# Mutating an antibody Fv against an HTH cro/C1-type protein

The target is an HTH cro/C1-type domain-containing protein from Moraxellaceae.

Target sequence: MRFRDFILKMTPEQLEKYAKAAGTTSGYLKTHLLYGYKEPRRKLRTALVQASNGQVSEQEVLQHFGLYPVQTLPNQNGNEVAI

Starting Fv, with VH and VL each numbered sequentially: VH: QVQLPESGPRLVKPSETLSLTCSVSGEPIRLDRGSYTWIRQHPGKGLEWIGNIEDKDFASYSPSLKTRLTISIDTSKNQFYLRLNSATAADTAVYYCARLNIVRVRPREYTLAMDVWGQGTTVTVSS VL: DIVMTQSPLSLPVTPGEPASISCRSSQSLVDEDGDTLLDWYLQKPGQSPQLLIYLVSNRFSGVPDRFSGSGSGTYFTLKISRVEAEDVGVYYCMQRLDDHFTFGQGTKVEIK

Structure prediction before any mutation:
């Protein structure tokens, strides 16, 4: 599942539990991690994957963060990414 | 250029609902690129953050206002809204909307910032 | 909530002289990735606030290089190397570490 969709489907209580399990806060997830503009450090990336209990993969987390700020320019990679 | 005009009633009676609209002009609302924010400024006072709207039905609220506050968005109208129930004289302020947008720090490094602000609208809560 | 405390609250200046504004937070503004989530805004008389500096020290587009920001952890400084008449207004620091943003009280800069 896409990381953004995983975050947006959670209730506030679920998000708070997820964030705590990942070693961050629900506010940081909502404000800074939701948009993918800033790749979290390896420890946080690993924790985000593990705390999801298999709902998001390491590749899906990397795709969410590693493709930002790729405003896809058609002449650079040809793929559209979330922006 | 992107502009964020605020609109709504300038006078609200106590106990009524304060309702404001922020119209986004010059670009479509893109919630995958950031969020939109309400801020207010009481007469002769500083700025107070009210809340953000990050996605449809996904908002963050100031703890002091949370029980009375709803922020919503309609992407088809390119607008987002402030609704503050049970208004009192303490809600008298200039209300601003702002865009919390992705800005560049250096190549491949970005952050969020409130880069565009509306001109503000004055709301008075009085009998 | 994170309390932001500015000093001074009023700063009369002479054009051409330097100015310095401090901002202190009740807790560290350093996030999980080591970024410090502190911004500065300027509200000129009769205008809306405008972004001046983000992430402690990065000048926003169009902001003159006489403005500089520094600091770490809980203590931050905005400096104007040579004040100009157009620099009058109220300066606000703001933290955005989480989803509960808070502003300082503001520092009013005015020509004496």
């Amino acid at each position: 599942m896409r990381f953004r969709d995983f975050i947006l489907k959670m209730t506030p209580e679920q998000l708070e539990k997820y964030a705590k399990a990942a070693g961050t806060t629900s506010g940081y997830l909502k404000t800074h991690l939701l948009y993918g503009y800033k790749e979290p450090r390896r420890k946080l990336r690993t924790a985000l994957v593990q705390a999801s209990n298999g709902q998001v993969s390491e590749q899906e987390v990397l795709q969410h963060f590693g493709l930002y700020p790729v405003q896809t320019l058609p002449n650079q990679n040809g793929n559209e990414v979330a922006i | 250029q992107v502009q964020l005009p605020e609109s709504g009633p300038r006078l609200v009676k106590p106990s009524e609902t304060l309702s404001l609209t922020c119209s986004v002009s010059g670009e479509p609302i893109r919630l995958d690129r950031g969020s939109y924010t309400w801020i207010r400024q009481h007469p002769g006072k500083g700025l107070e953050w009210i809340g953000n709207i990050e996605d449809k039905d996904f908002a963050s609220y100031s703890p002091s206002l949370k029980t009375r506050l709803t922020i919503s968005i309609d992407t088809s109208k390119n607008q987002f809204y402030l609704r503050l129930n049970s208004a009192t004289a303490a809600d008298t302020a200039v209300y601003y909307c702002a865009r919390l947008n992705i800005v560049r720090v250096r190549p491949r490094e970005y952050t969020l910032a409130m880069d565009v602000w509306g001109q503000g609208t004055t709301v008075t809560v009085s009998s | 909530d994170i309390v932001m405390t500015q000093s001074p609250l009023s700063l009369p200046v002479t054009p051409g002289e330097p100015a310095s504004i401090s901002c202190r937070s009740s807790q560290s503004l350093v996030d999980e990735d080591g970024d410090t989530l502190l911004d500065w805004y300027l509200q000129k008389p009769g205008q809306s606030p405008q972004l001046l500096i983000y992430l402690v020290s990065n000048r926003f587009s169009g902001v003159p290089d006489r403005f500089s920001g520094s600091g770490s952890g809980t203590y931050f400084t905005l400096k104007i190397s040579r004040v100009e008449a157009e620099d009058v207004g109220v300066y606000y620091c703001m933290q955005r570490l989480d989803d509960h943003f808070t502003f300082g009280q503001g520092t009013k800069v005015e020509i004496k």

Every structure and binding outcome here is computed, and none has been measured.

1. The first mutant has tyrosine in place of VH Asp32 and tryptophan in place of VH Tyr110, and it is predicted to bind worse than the starting design. Asp32 only grazes the target, while Tyr110 rests against target Tyr37. The mutant cannot be placed reliably on the target, so neither mutation can be singled out.

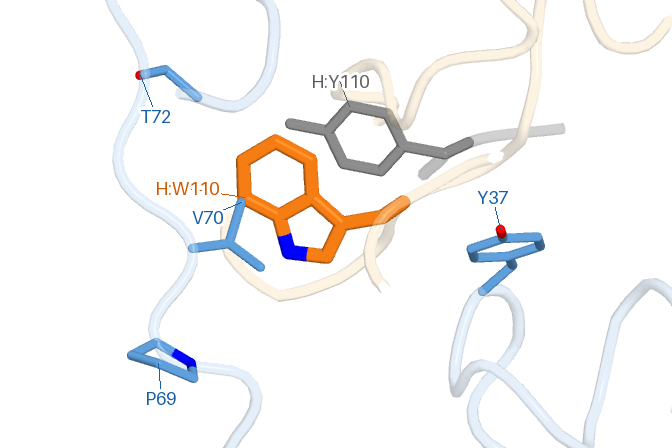
Tryptophan (orange) in place of VH Tyr110 (gray), with target Tyr37, Pro69, Val70 and Thr72 in blue. Only one of the repeated predictions is pictured each time, with dashes for its possible hydrogen bonds; the text counts only contacts that most of the models share.

2. With threonine in place of VH Arg30 and glutamine in place of VH Arg33, computed binding goes down. Arg33 lies against the target's last residue, Ile83, which Arg30 just brushes. The mutations remove positive charge from CDR-H1, but no dependable structure emerges to show whether that matters.

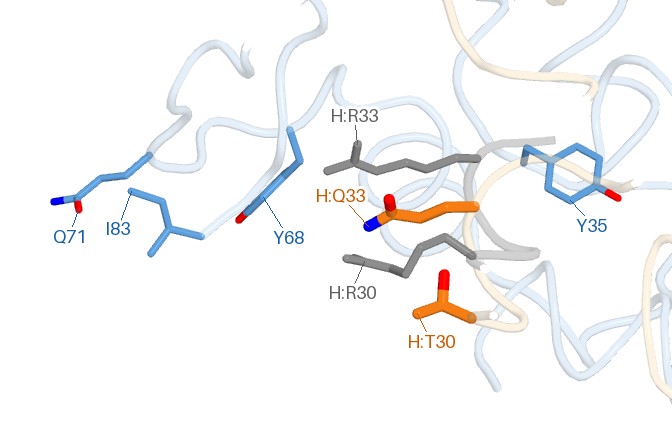
Threonine and glutamine in place of VH Arg30 and Arg33, with target Tyr35, Tyr68, Gln71 and Ile83.

3. Glutamine in place of VH Arg33, now paired with isoleucine in place of VH Tyr110, is predicted to weaken binding. Isoleucine lacks the ring that Tyr110 offers target Tyr37. That is a possible cost, though the binding mode is uncertain and Arg33 changes too.

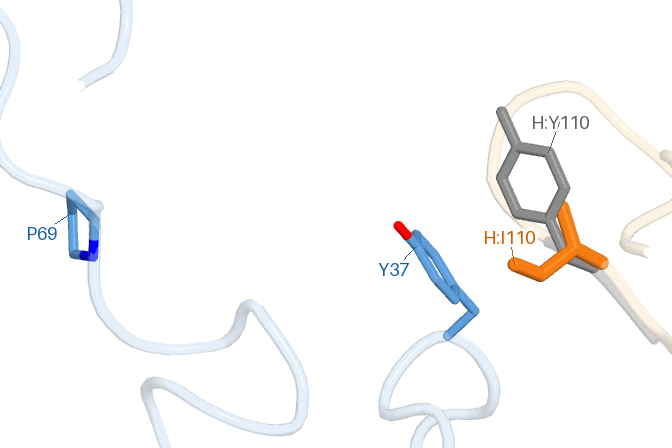
Isoleucine in place of VH Tyr110, with target Tyr37 and Pro69.

4. Glutamate in place of VH Ala59 and tyrosine in place of VH Leu112 are together predicted to destabilize the complex. Ala59 hydrogen-bonds to target Lys30 through its backbone, and Leu112 nestles among target Thr31, Tyr35 and Tyr37. Tyrosine might crowd that space, but the mutant's placement is too doubtful to tell.

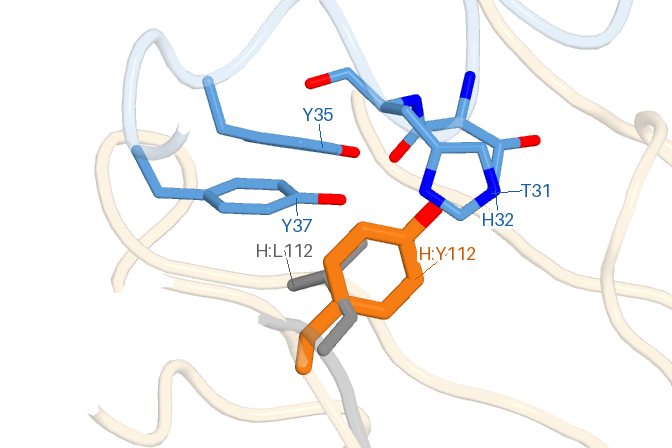
Tyrosine in place of VH Leu112, overlaid on the earlier pose, with target Thr31, His32, Tyr35 and Tyr37.

5. Histidine in place of VL Asp99 is computed to be unfavorable. This CDR-L3 aspartate sits against target Gly27 and forms a salt bridge with Lys30. A mostly neutral histidine would presumably forfeit that charge pair, although the mutant yields no trustworthy structure. The starting Fv remains the best design so far.

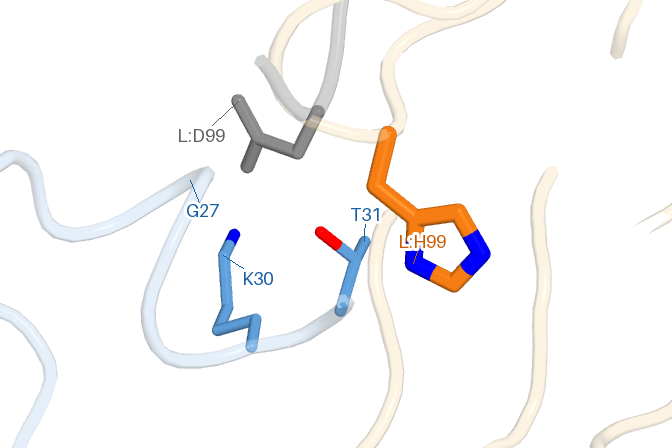
Histidine in place of VL Asp99, with target Gly27, Lys30 and Thr31.

6. With leucine in place of VH Glu54 and isoleucine in place of VL Asp33, computed binding goes up sharply. In CDR-H2, Leu54 keeps the contact with target Tyr35 and adds Lys30, while nearby VH Phe58 picks up target Ile7 and Leu15. In CDR-L1, Ile33 stays against target Lys38 but gives up the aspartate's hydrogen bonds to Tyr28 and Arg41. Burying a carboxylate means stripping away water, so nonpolar side chains may fit more cheaply, though each mutation's share is unknown. Both are carried forward.

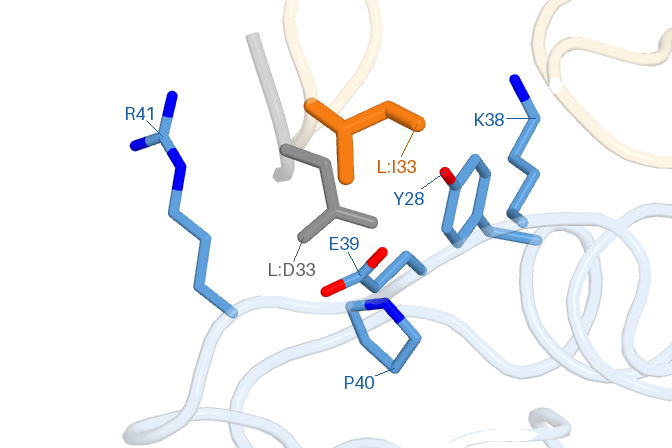
Isoleucine in place of VL Asp33, with target Tyr28 and Lys38 through Arg41.

7. A mutant with arginine in place of VH Leu54 and isoleucine in place of VL Leu37 is predicted to bind far worse than the best design so far. Arg54 touches target Leu34 and Tyr35 and hydrogen-bonds to the Lys30 backbone, but VH Ala59 and Ser60 lose their bonds to that lysine. Ile37 hardly reaches target His32, where leucine made close contact. These losses apparently outweigh new hydrogen bonds to the target's C-terminal tail.

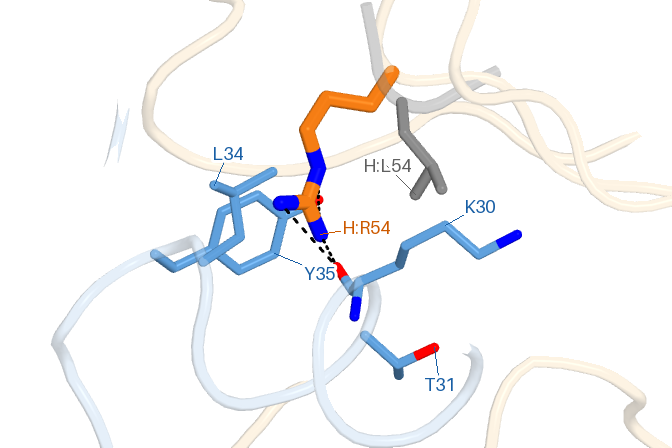
Arginine in place of VH Leu54, old binder overlaid on the new pose, with target Lys30, Thr31, Leu34 and Tyr35.

8. Threonine in place of VL Asp99 is predicted to weaken binding greatly. The salt bridge to target Lys30 disappears, and threonine only skims Gly27 and Thr31. With nothing else mutated, this suggests that a small polar side chain is not enough here and that the negative charge matters.

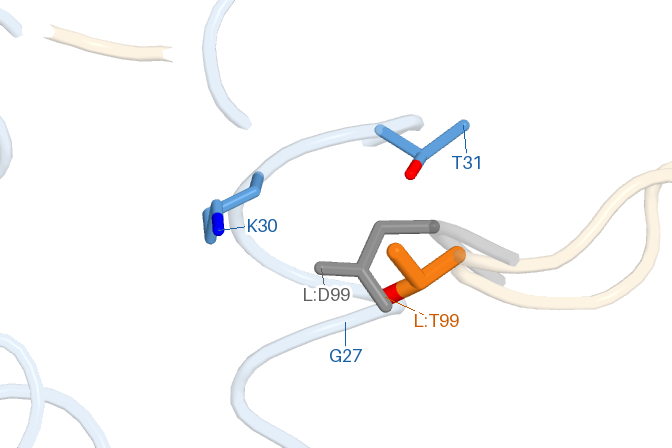
Threonine in place of VL Asp99, with target Gly27, Lys30 and Thr31.

9. Methionine in place of VH Leu112 leaves computed binding essentially unchanged. This CDR-H3 position keeps its contact with target Tyr37 and trades Thr31 for Tyr35. A flexible hydrophobic side chain of similar size seems to serve about equally well, and leucine stays.

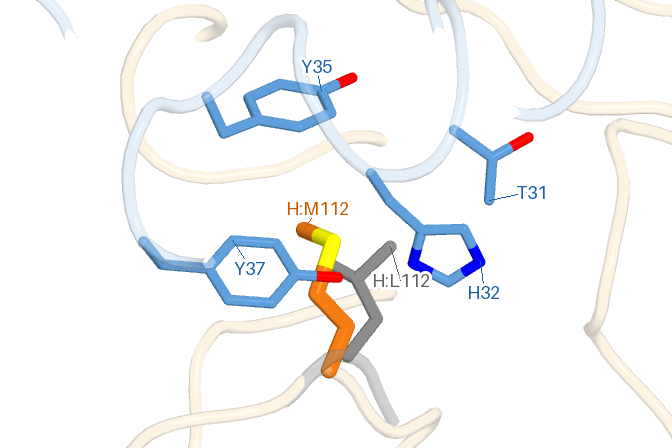
Methionine in place of VH Leu112, with target Thr31, His32, Tyr35 and Tyr37.

10. Serine in place of VH Gly34, combined with asparagine in place of VH Tyr110, is computed to be strongly unfavorable. Position 34 remains marginal to target Tyr35, and Asn110 still meets Tyr37. Packing erodes elsewhere, including VH Leu54 against target Lys30 and VH Phe58 against target Ile7. Losing either the broad aromatic face or glycine's backbone freedom could be responsible.

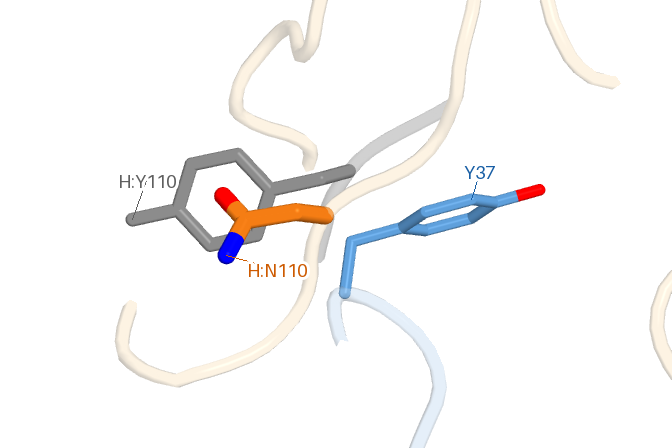
Asparagine in place of VH Tyr110, with target Tyr37.

11. With glycine in place of VH Asp55 and phenylalanine in place of VL Leu97, computed binding goes down steeply. Gly55 makes a backbone hydrogen bond to target Tyr35 but surrenders the salt bridge with Arg4 and the contact with Leu8. Phe97 loses the backbone bond to target His32, and VH Ala59 and Ser60 release target Lys30. The cost may come from either chain or both.

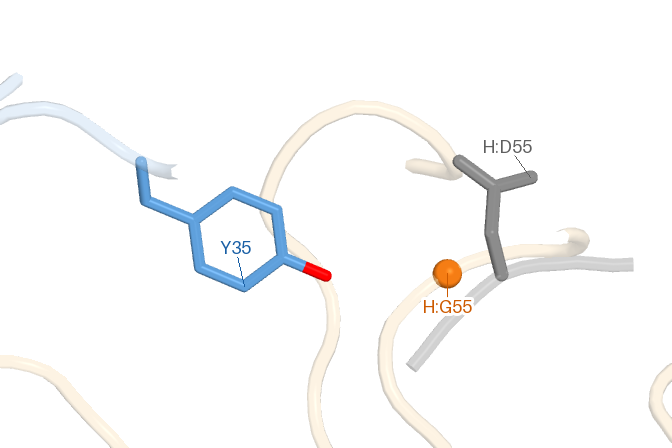
Glycine in place of VH Asp55, old binder overlaid on the new pose, with target Tyr35.

12. Glutamine in place of VL Asp31 and valine in place of VL Asp98 are predicted to destabilize the complex substantially. Gln31 still leans on target Tyr28, but it exchanges the hydrogen bond to that tyrosine and the salt bridge with Lys38 for a bond to Thr25. Val98 retains little of the contact with target Gly27. The lost charge pair is a plausible contributor, though the mutations are not tested separately.

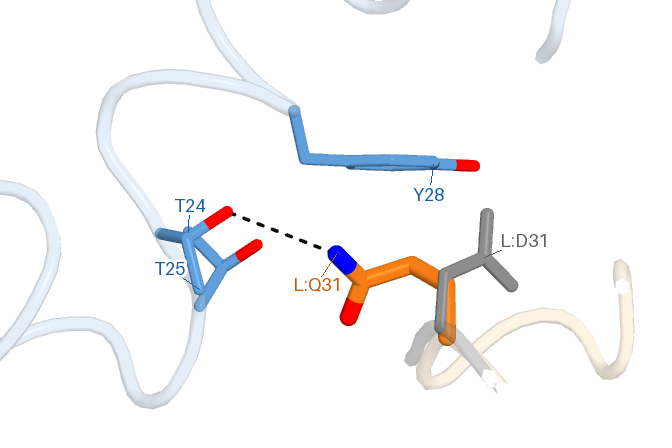
Glutamine in place of VL Asp31, old binder overlaid on the new pose, with target Thr24, Thr25 and Tyr28.

13. The mutant with methionine in place of VL Leu97 and asparagine in place of VL Asp99 is predicted to bind much worse. Beforehand, the Leu97 backbone bonds to target His32 and Asp99 pairs with target Lys30; afterward, the arrangement is unresolved. Asparagine has roughly aspartate's shape without its charge, so the result fits a need for an acid, although methionine may contribute.

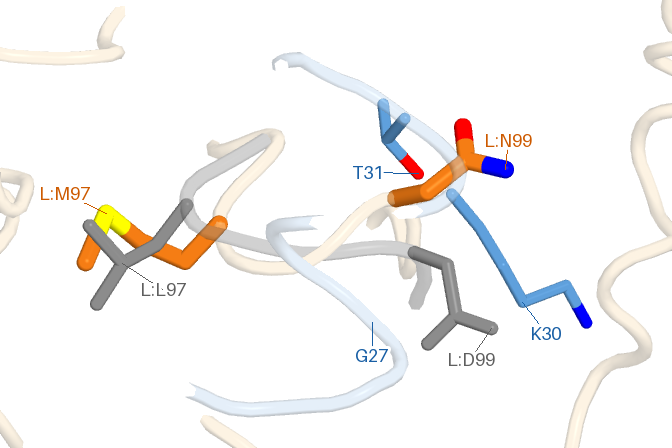
Methionine and asparagine in place of VL Leu97 and Asp99, overlaid on the earlier pose, with target Gly27, Lys30 and Thr31.

14. Tryptophan in place of VH Phe58 is predicted to weaken binding. The larger ring still contacts target Ile7, Leu8, Leu15 and Lys30, but no longer Leu34. Neighboring VH Ala59 and Ser60 lose their hydrogen bonds to target Lys30, which suggests that the extra bulk nudges CDR-H2 out of position.

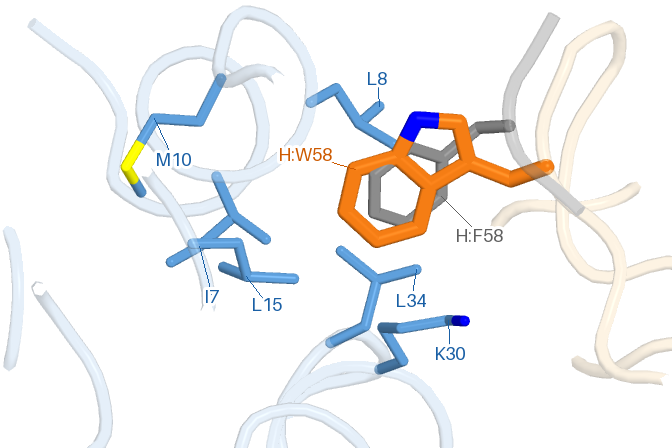
Tryptophan in place of VH Phe58, with target Ile7, Leu8, Met10, Leu15, Lys30 and Leu34.

15. With alanine in place of VH Ser60, computed binding goes down. Removing the hydroxyl removes its hydrogen bond to target Lys30, and VH Phe58 also slips off target Ile7. This small polar side chain probably helps hold the loop against the target.

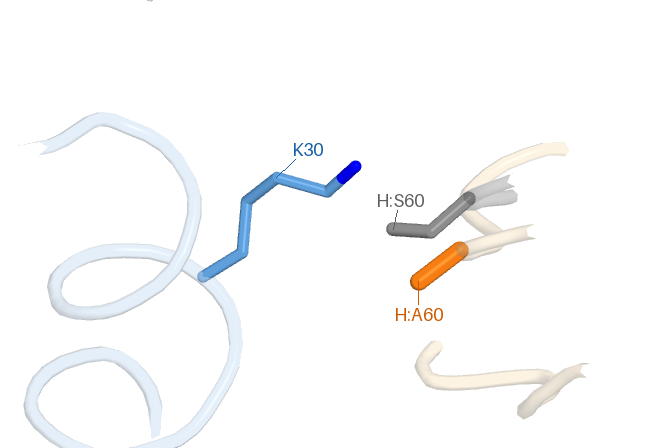
Alanine in place of VH Ser60, with target Lys30.

16. Isoleucine in place of VH Asp55 is computed to be unfavorable. It keeps the contact with target Leu8 and adds Leu34 and Tyr35, but cannot form the salt bridge to Arg4. As in the glycine mutant, VH Ala59 and Ser60 also let go of target Lys30. Extra hydrophobic contact seems not to repay the lost polar interactions.

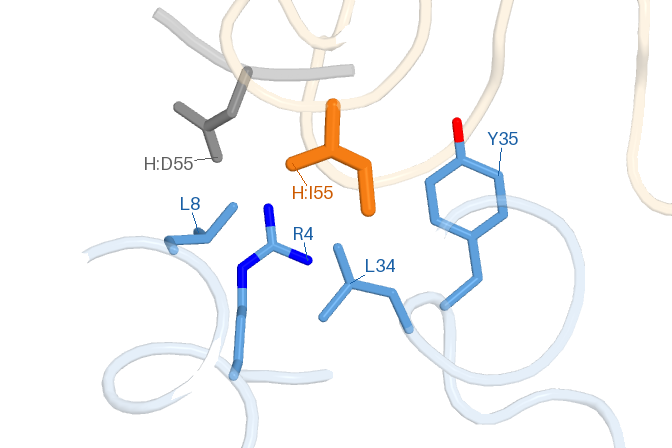
Isoleucine in place of VH Asp55, with target Arg4, Leu8, Leu34 and Tyr35.

17. Tyrosine in place of VL Leu37 is predicted to strengthen binding. It preserves the packing against target His32 and adds a hydrogen bond to Lys38, which leucine's side chain cannot make. VH Leu112 also regains target Tyr35, and VL Ile33 reaches target Arg41. A longer side chain with a polar tip appears to suit this spot, and the mutation joins the best design so far.

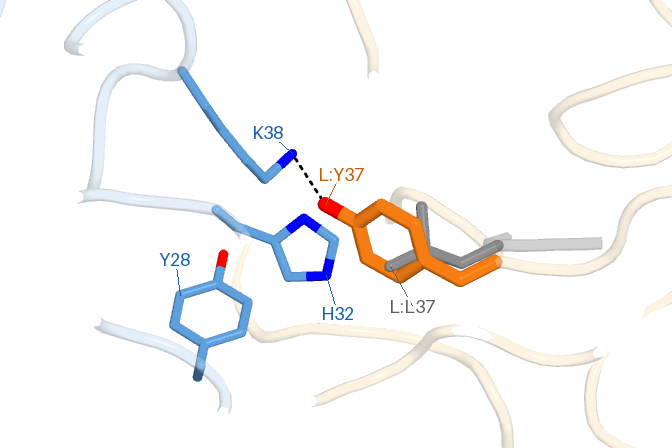
Tyrosine in place of VL Leu37, with target Tyr28, His32 and Lys38.

18. Proline in place of VH Ser35 and leucine in place of VL Arg96 are predicted to stabilize the complex. Pro35 settles against target Tyr35, which serine scarcely reached, and Leu96 keeps the backbone hydrogen bond to target His32. CDR-L1 gains contacts with target Tyr28, Pro40 and Arg41. Proline may stiffen its loop, and dropping arginine may ease the approach to a basic surface, but the effects cannot be separated. Both mutations are kept.

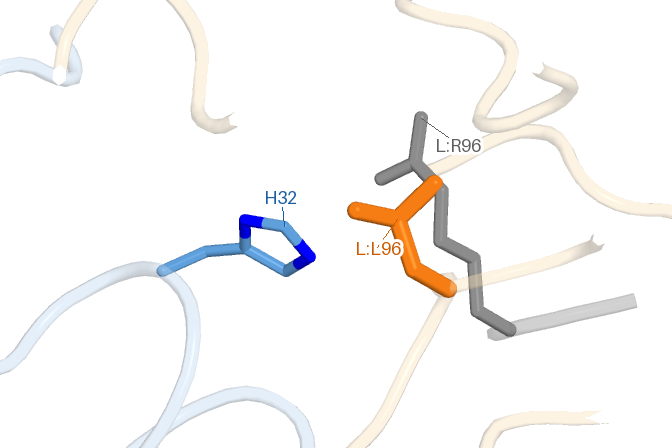
Leucine in place of VL Arg96, with target His32.

Mutant 18 is the best design overall. It carries VH Pro35 and Leu54 with VL Ile33, Tyr37 and Leu96, and it is predicted to bind far better than the starting Fv, through a confidently modelled interface.

Final sequence: VH: QVQLPESGPRLVKPSETLSLTCSVSGEPIRLDRGPYTWIRQHPGKGLEWIGNILDKDFASYSPSLKTRLTISIDTSKNQFYLRLNSATAADTAVYYCARLNIVRVRPREYTLAMDVWGQGTTVTVSS VL: DIVMTQSPLSLPVTPGEPASISCRSSQSLVDEIGDTYLDWYLQKPGQSPQLLIYLVSNRFSGVPDRFSGSGSGTYFTLKISRVEAEDVGVYYCMQLLDDHFTFGQGTKVEIK

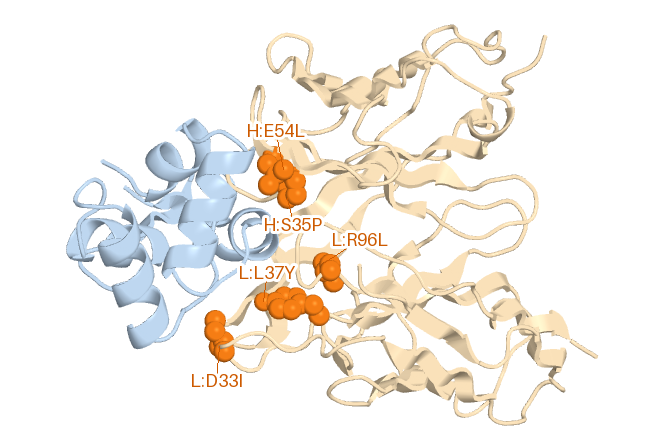
The final complex, with the target pale blue, the binder pale orange and the mutated side chains as orange spheres.

The predictions favor a binder that meets this target's basic residues with well-placed acids: VH Asp55 for Arg4, VL Asp99 for Lys30, and VL Asp31 and Asp35 for Lys38. Single mutations support the first two pairings most directly. Hydrogen bonds reinforce the lysines, with VH Ser60 and the VH Ala59 backbone holding target Lys30, and VL Tyr37 holding target Lys38 while covering His32.

Around these anchors, the predictions favor nonpolar packing of moderate size. VH Phe58 fits target Ile7 and Leu8, and leucine or methionine at VH 112 joins VH Tyr110 against target Tyr37. VH Pro35 and Leu54 against target Tyr35, VL Ile33 along the target's Lys38 loop, and VL Leu96 are favored too, though only tested in pairs.

The changes to avoid, by these predictions, are neutralizing the salt-bridging aspartates, enlarging VH Phe58 and removing the VH Ser60 hydroxyl. Replacing VH Tyr110 also looks risky, although it never changes alone. New contacts elsewhere are a poor trade for target Lys30: every mutant seen to lose the salt bridge or the VH Ser60 hydrogen bond there is predicted to bind worse.